# Mutating a nanobody against a Bacillus putative quinol monooxygenase

The target is a putative quinol monooxygenase from Bacillus, possibly one domain of the full protein. Its binding site combines an exposed strand with the neighboring helices.

Target sequence: MIIIHAIFQVDPAKKQSFLEEIQPLLHGSREESGNVSYDLYKDTEKENVYTMVEVWKDGEAVASHNTSEHFTSFVRACL

The starting binder is a 113-residue nanobody: DVQLQASGGGSVQAGGSLRLSCVASQNVPLDHEAGWYRQVPGSQRERVALITRLFTEYAGSVEGRFTISRDNAKNSIYLQMNNLKPEDSAVYYCRAYYRRFYWGQGTQVTVSS

Modelled complex:
């Protein structure tokens, strides 16, 4: 079991776009067979910081996630 | 030829610093999405840091110690790696998006205790 914390430092001017674009990523990630959980949290003290807390079955699940359509689509949408 | 070139790896003692560089050819602008990944033998590549137009993202294990930055004039991204630990030892790869994803060749980072 692999637990990952991904820390996002979001441009204040782009926060709404970030929150809109991340929704398909959340849904797609939770549908992966190797995903145990995938949840986005807001930092209560840092206005523009979010943490994704991810739990995966193994390293292959993590590697598959990093090449998935929902992850690559999220990155492209943030271009 | 090679579209992305990563460099700056080396050997350093724990607590030390290194700065990785990734330069892209002109036909792969680094002004949209780029990032750093690392791989330990026998394991999958893991995302270390990502820079986009909306955010920077760090793996929790490196947050506060590593800083990704971009220099559009030099078509380059960097990874400043401070307070290095033995568990940071890996081959580091840069990746960028321009119409498709491109990977650089790896640069070895070795941190000894």
């Amino acid at each position: 079991m692999i637990i990952i914390h991904a820390i996002f430092q979001v441009d204040p001017a782009k926060k709404q776009s970030f929150l809109e674009e991340i929704q398909p990523l959340l849904h797609g990630s939770r549908e992966e067979s190797g995903n145990v959980s995938y949840d986005l949290y807001k930092d209560t003290e840092k206005e523009n910081v979010y943490t994704m807390v991810e739990v995966w079955k193994d390293g292959e699940a993590v590697a598959s996630h990093n090449t998935s359509e929902h992850f690559t689509s999220f990155v492209r949408a943030c271009l | 030829d090679v579209q992305l070139q990563a460099s700056g790896g080396g050997s350093v003692q724990a607590g030390g610093s290194l700065r990785l560089s990734c330069v892209a050819s002109q036909n792969v602008p680094l002004d949209h999405e780029a990032g750093w990944y690392r791989q330990v033998p026998g394991s999958q590549r893991e995302r270390v840091a990502l820079i986009t137009r909306l955010f920077t993202e760090y793996a929790g294990s490196v947050e506060g110690r590593f800083t990704i930055s971009r220099d559009n004039a030099k078509n380059s991204i960097y990874l400043q790696m401070n307070n290095l630990k033995p568990e940071d030892s890996a081959v580091y790869y840069c990746r960028a998006y321009y119409r498709r994803f491109y990977w650089g060749q790896g640069t070895q980072v070795t941190v000894s205790s």

Residues are numbered sequentially along each chain, without an antibody numbering scheme. Every structure here is modelled, and every verdict on binding is computed from those models rather than measured.

At the start, binder residues L54, T56, Y58 and G60, in and just after the CDR2 loop, form backbone hydrogen bonds with target D11, Q9, I7 and H5, respectively. CDR1, CDR3 and part of the framework meet the helices and the target's last residue, L79. Each design mutates the running best, initially the starting nanobody.

## Design 1: R53I and Y97G

Binder R53 in CDR2 rests on target L79 and hydrogen-bonds to its backbone, while Y97 in CDR3 touches target R76 and L79. If R53I and Y97G are introduced, binding is predicted to weaken sharply.

The variant has no reliable bound model and is dropped. Isoleucine's side chain cannot hydrogen-bond and glycine offers no ring for packing, so either loss could be responsible.

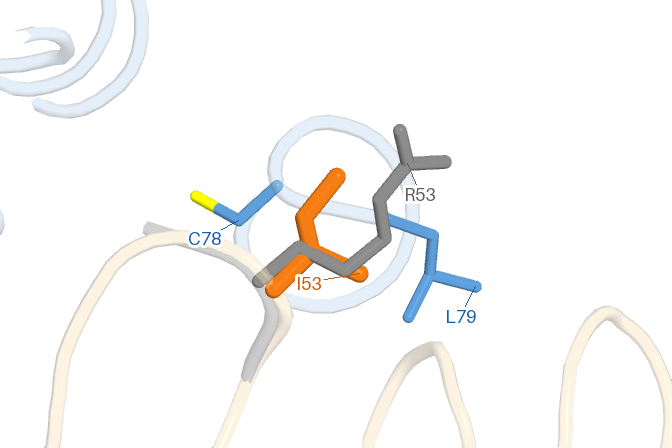
R53I is overlaid on the earlier design's pose near target C78 and L79, with the old side chain gray, the new one orange and target residues blue. The close-ups each come from a single predicted structure, whose polar contacts are dashed; a bond that most other predictions lack is treated as absent in the text.

## Design 2: E57F

Binder E57 in CDR2 lies against target A6 and F8. The E57F variant has far lower predicted affinity than the running best.

Its position on the target is uncertain, and the starting nanobody stays. Phenylalanine looks suited to these nonpolar neighbors, so the contacts do not explain the result.

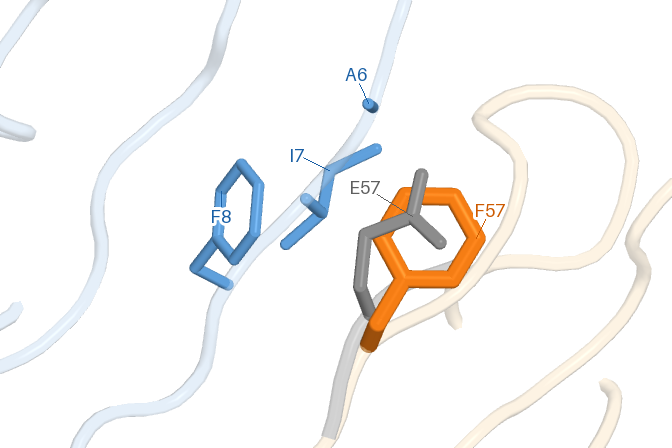
E57F is shown beside target A6, I7 and F8.

## Design 3: E57F and Y58W

The same mutation now comes with one at binder Y58, which pairs with the backbone of target I7 and touches Q9. With E57F and Y58W, the nanobody is predicted to rank above the running best, and both mutations are carried forward.

F57 contacts target A6 and F8, while W58 keeps the tyrosine's interactions and adds packing against I7. Binder T52 and R53 gain contacts with target C78, as does F101 with target L79. Binder E33, R47 and Y97 lose contacts with target V75, N66 and R76, respectively.

Only Y58W separates this design from the previous one, so it makes the difference when F57 is present. Its larger ring may steady the pairing with the strand.

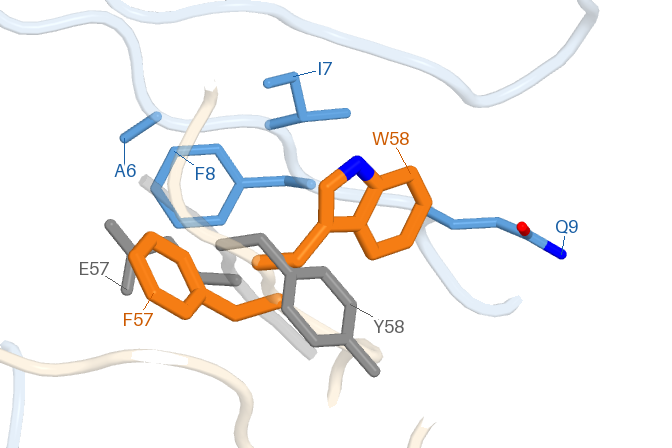
Y58W and E57F are shown along target A6, I7, F8 and Q9.

## Design 4: T52I and F101Y

Binder T52 in CDR2 now touches target C78, and F101 in CDR3 touches target L79. Once T52I and F101Y are made, the nanobody is expected to bind much more loosely.

No dependable pose emerges, and neither mutation is kept. Isoleucine may crowd C78, or the tyrosine hydroxyl may suit its nonpolar surroundings poorly.

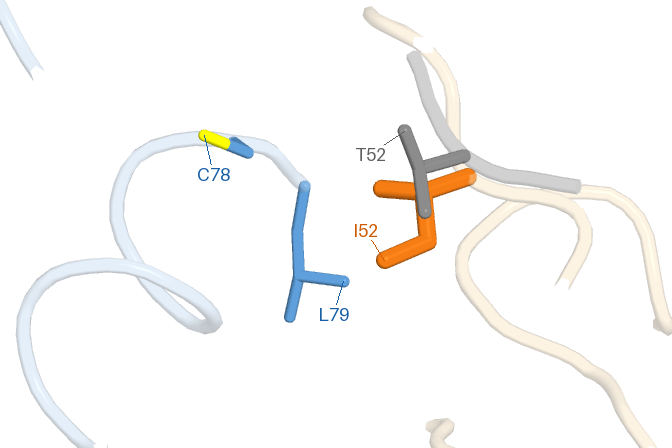
T52I is shown next to target C78 and L79.

## Design 5: F55M

Binder F55 in CDR2 sits in a hydrophobic pocket formed by target F8, V10, F18, F74 and C78. The prediction marks F55M as probably a much worse binder.

The complex cannot be modelled with confidence, so F55 stays. Methionine is also nonpolar, but a flexible chain probably fills this aromatic-lined pocket less well than a rigid ring.

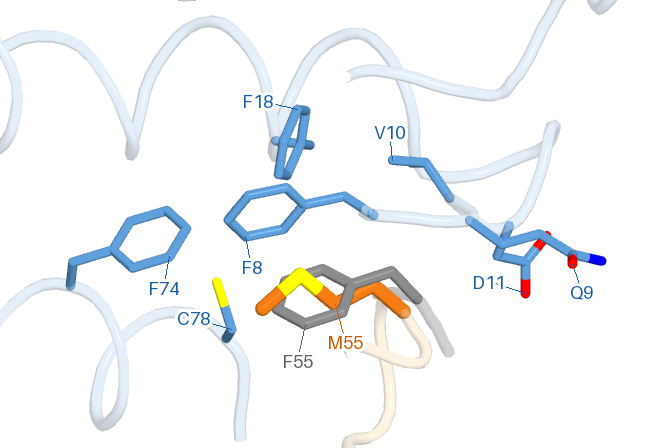
F55M is shown among target F8, V10, F18, F74 and C78.

## Design 6: F57M and Y97K

Binder F57 covers target A6 and F8, and Y97 leans on target L79. Were the binder to take on F57M and Y97K, the predicted result would be a loss of binding.

M57 keeps the same partners, but K97 sits close to the positive charge of target R76. Binder T52 and R53 also lose their contacts with target C78, although R47 regains its bond to target N66. Charge repulsion is a plausible cause, but the lost rings may matter too. The running best is unchanged.

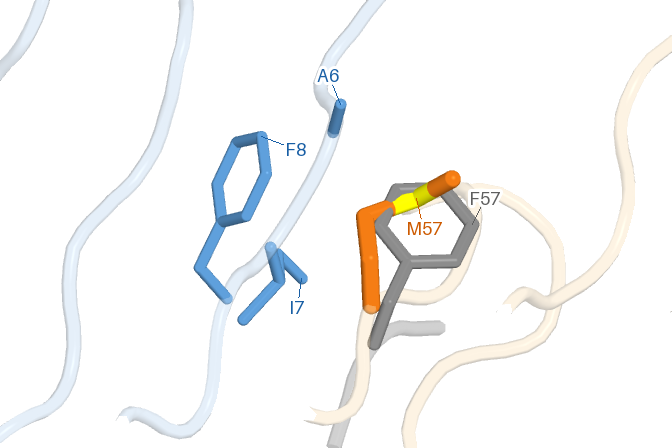
F57M is shown against target A6, I7 and F8.

## Design 7: T52S and W58T

Binder T52 meets target C78, while W58 spans target I7 and Q9. If T52S and W58T are introduced, predicted binding falls steeply.

The pair yields no trustworthy pose and is discarded. Both side chains shrink, which probably removes useful packing, though their effects cannot be separated.

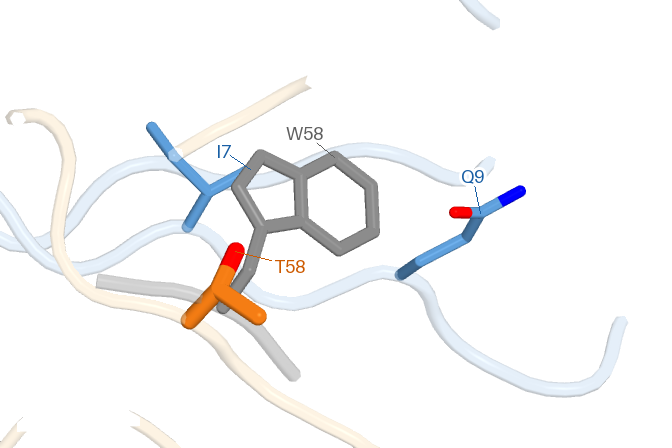
W58T is shown with target I7 and Q9.

## Design 8: F57I

Binder F57, over target A6 and F8, now changes alone. For F57I, computed affinity is far below that of the running best.

The bound arrangement is uncertain, and F57 remains. Isoleucine branches close to the backbone and may fit this surface less well than a flat ring, suggesting that hydrophobicity alone is insufficient.

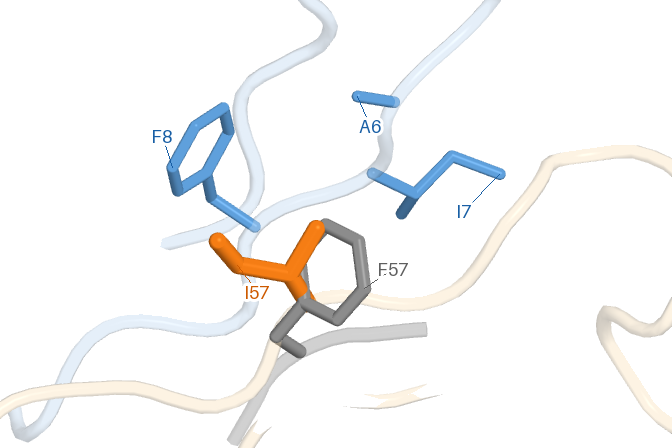
F57I is shown near target A6, I7 and F8.

## Design 9: Y97R and F101Y

Binder Y97 and F101 both touch target L79. With Y97R and F101Y, the nanobody is predicted to rank far below the running best.

There is no reliable model of the new contacts, and both mutations are dropped. Arginine could be repelled by target R76, but F101Y, shared with design 4, is also a suspect.

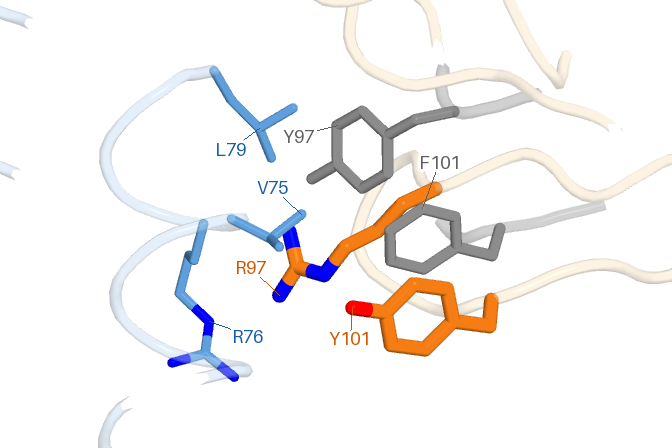
Y97R and F101Y are shown by target V75, R76 and L79.

## Design 10: W58F and R95N

Binder W58 lies across target I7 and Q9, whereas R95 in CDR3 has no consistent target contact. Once W58F and R95N are in place, the nanobody is expected to hold the target far more loosely.

The variant finds no convincing pose and is set aside. Phenylalanine may cover too little of the strand, or R95 may support the binder's own loop structure.

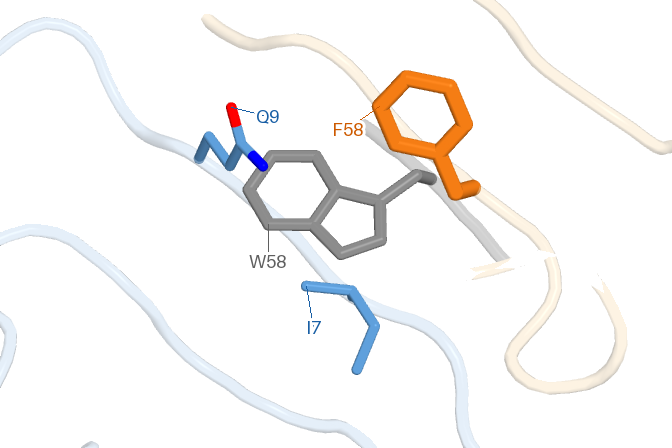
W58F is shown beside target I7 and Q9.

## Design 11: L54A and T56N

Binder L54 and T56 pair with the backbones of target D11 and Q9, and L54 also touches target K14. L54A with T56N is predicted to make a much poorer binder.

With no confident structure, the cause is unclear. Both new residues can still form backbone bonds, but alanine offers less packing and asparagine favors strands less than threonine does. Neither is kept.

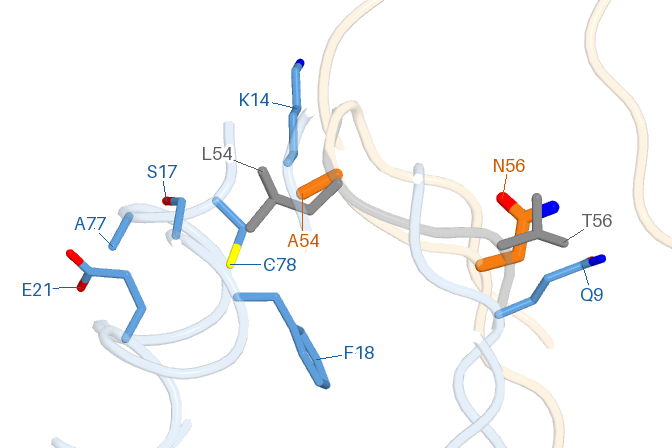
L54A and T56N are shown with target residues including Q9, K14, F18 and C78.

## Design 12: L54Q and R95W

Binder L54 rests against target K14, while R95 has no steady partner on the target. Were the binder to take on L54Q and R95W, a large loss of binding would be expected.

The pose is unresolved, and the running best stands. Polar glutamine may replace leucine's packing poorly, or bulky tryptophan may disturb CDR3.

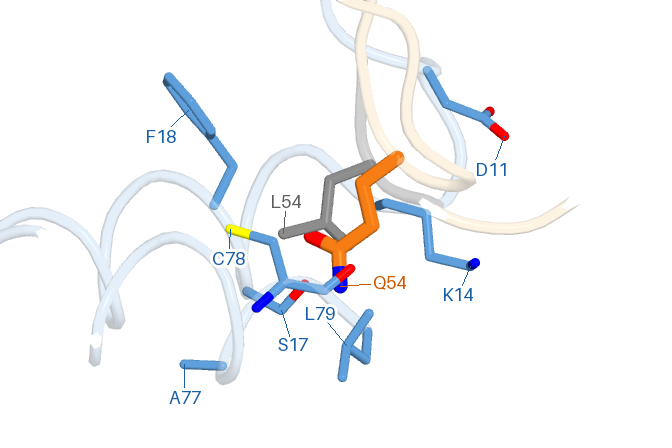
L54Q is shown amid target residues including D11, K14, F18 and C78.

## Design 13: H32G

Binder H32 in CDR1 only grazes target L79. If H32G is introduced, binding is predicted to improve, and this design becomes the running best.

G32 makes no steady target contact, so contacts do not explain the gain. Removing the side chain may let the loop settle more comfortably.

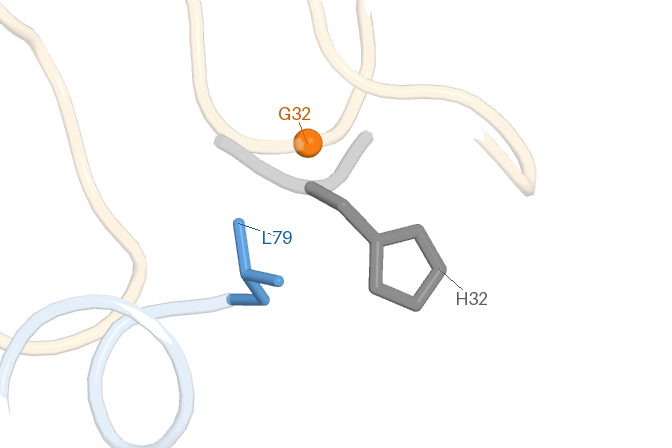
H32G is shown near target L79.

## Design 14: E33Y and T56L

Binder E33 in CDR1 touches target L79, and T56 pairs with the backbone of target Q9. The variant with E33Y and T56L has higher predicted affinity than the running best, and both mutations are carried forward.

Y33 lies against target V75, while L56 preserves the backbone bond. Binder Y97 gains contacts with target V75 and R76, and Q44 shifts its packing from target A63 to G59. Binder R53 loses a hydrogen bond to target A77 but escapes the like charge of K14. Better aromatic coverage of the helix may help, though neither mutation can be credited alone.

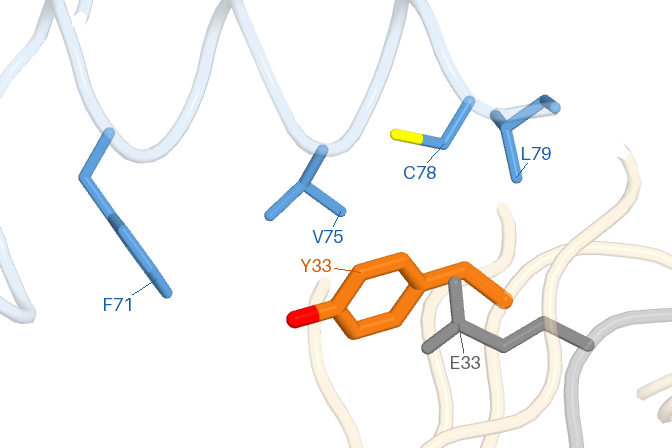
E33Y is shown with target F71, V75, C78 and L79.

## Design 15: L54I and F55Y

Binder L54 now touches target K14 and C78, and F55 occupies the hydrophobic pocket. With L54I and F55Y, the nanobody ranks far below the running best in predicted binding.

Y55 keeps the same neighbors, and I54 adds target F18. However, binder T52 and R53 lose their contacts with target C78, and R47 trades its bond to target N66 for a salt bridge with target E54. Burying a hydroxyl may be costly, or isoleucine's branching may displace the loop. Both mutations are dropped.

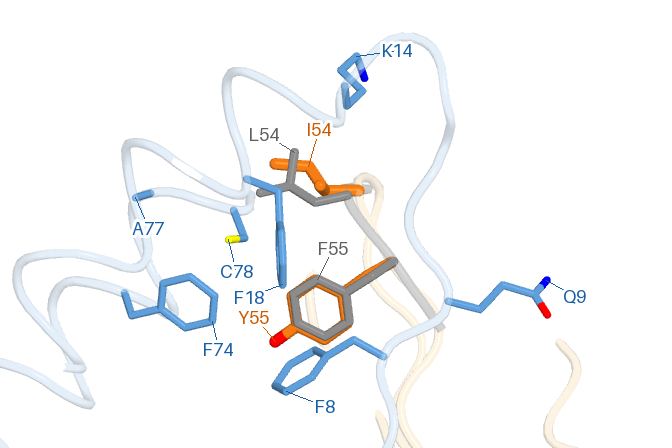
F55Y and L54I are shown among target residues including F8, K14, F18, F74 and C78.

## Design 16: L54E

Binder L54, beside target K14 and C78, now changes alone. Once L54E is made, the nanobody is expected to bind more loosely, so leucine stays.

Binder E54 keeps the backbone bond to target D11 and the contact with K14, but leaves C78 and sits near the negative charge of target E21. Binder R53 also loses its backbone bond to target C78. Repulsion and lost packing probably outweigh the contacts gained elsewhere.

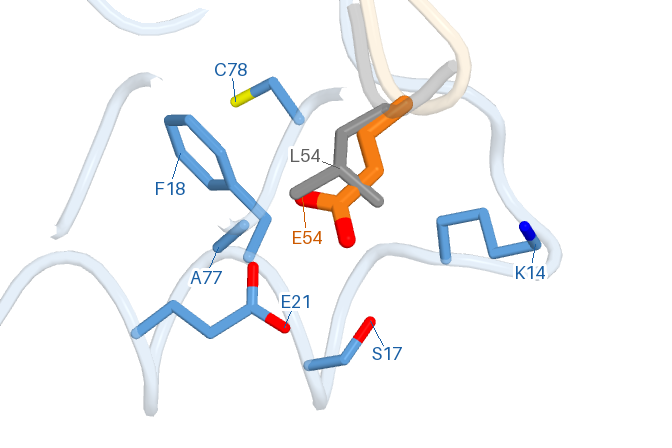
L54E is shown near target residues including K14, E21 and C78.

## The final design

The overall best is design 14, which carries H32G, E33Y, T56L, E57F and Y58W. It is predicted to bind far better than the start, with a confidently modelled interface.

Final sequence: DVQLQASGGGSVQAGGSLRLSCVASQNVPLDGYAGWYRQVPGSQRERVALITRLFLFWAGSVEGRFTISRDNAKNSIYLQMNNLKPEDSAVYYCRAYYRRFYWGQGTQVTVSS

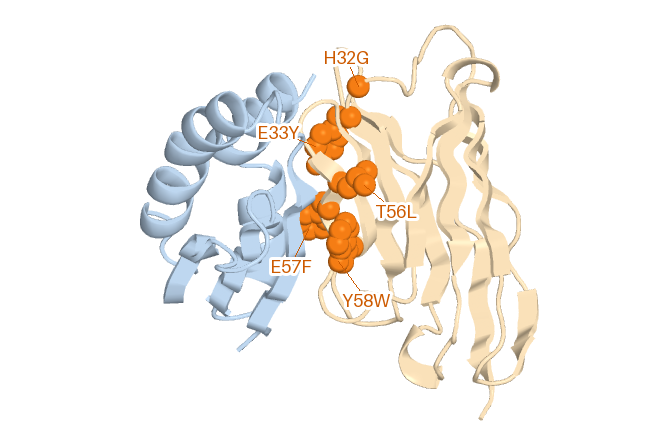
The final complex is shown with the target pale blue, the binder pale orange and side chains that differ from the start as orange spheres.

## What this target wants from a binder

The predictions favor backbone pairing with the target's strand through binder positions 54, 56, 58 and 60, supported by nonpolar side chains of particular shapes. They favor phenylalanine at 55 in the pocket, leucine at 54 beside it, and phenylalanine at 57 together with tryptophan at 58 over the strand. Position 56 accepts threonine or leucine.

On the helical side, the best model places binder Y33, Y97 and F101 around target V75, and binder T52 and R53 against target C78. Framework Q44 and R47 add hydrogen bonds, and glycine is preferred to histidine at binder position 32.

The predictions disfavor methionine at 55, isoleucine at 57, and F57 alongside the original Y58. They also argue against a negative charge at binder 54, near target E21. Positive charges at 97, smaller residues at 58 and tyrosine at 55 or 101 look risky as well, though that evidence comes only from paired mutations.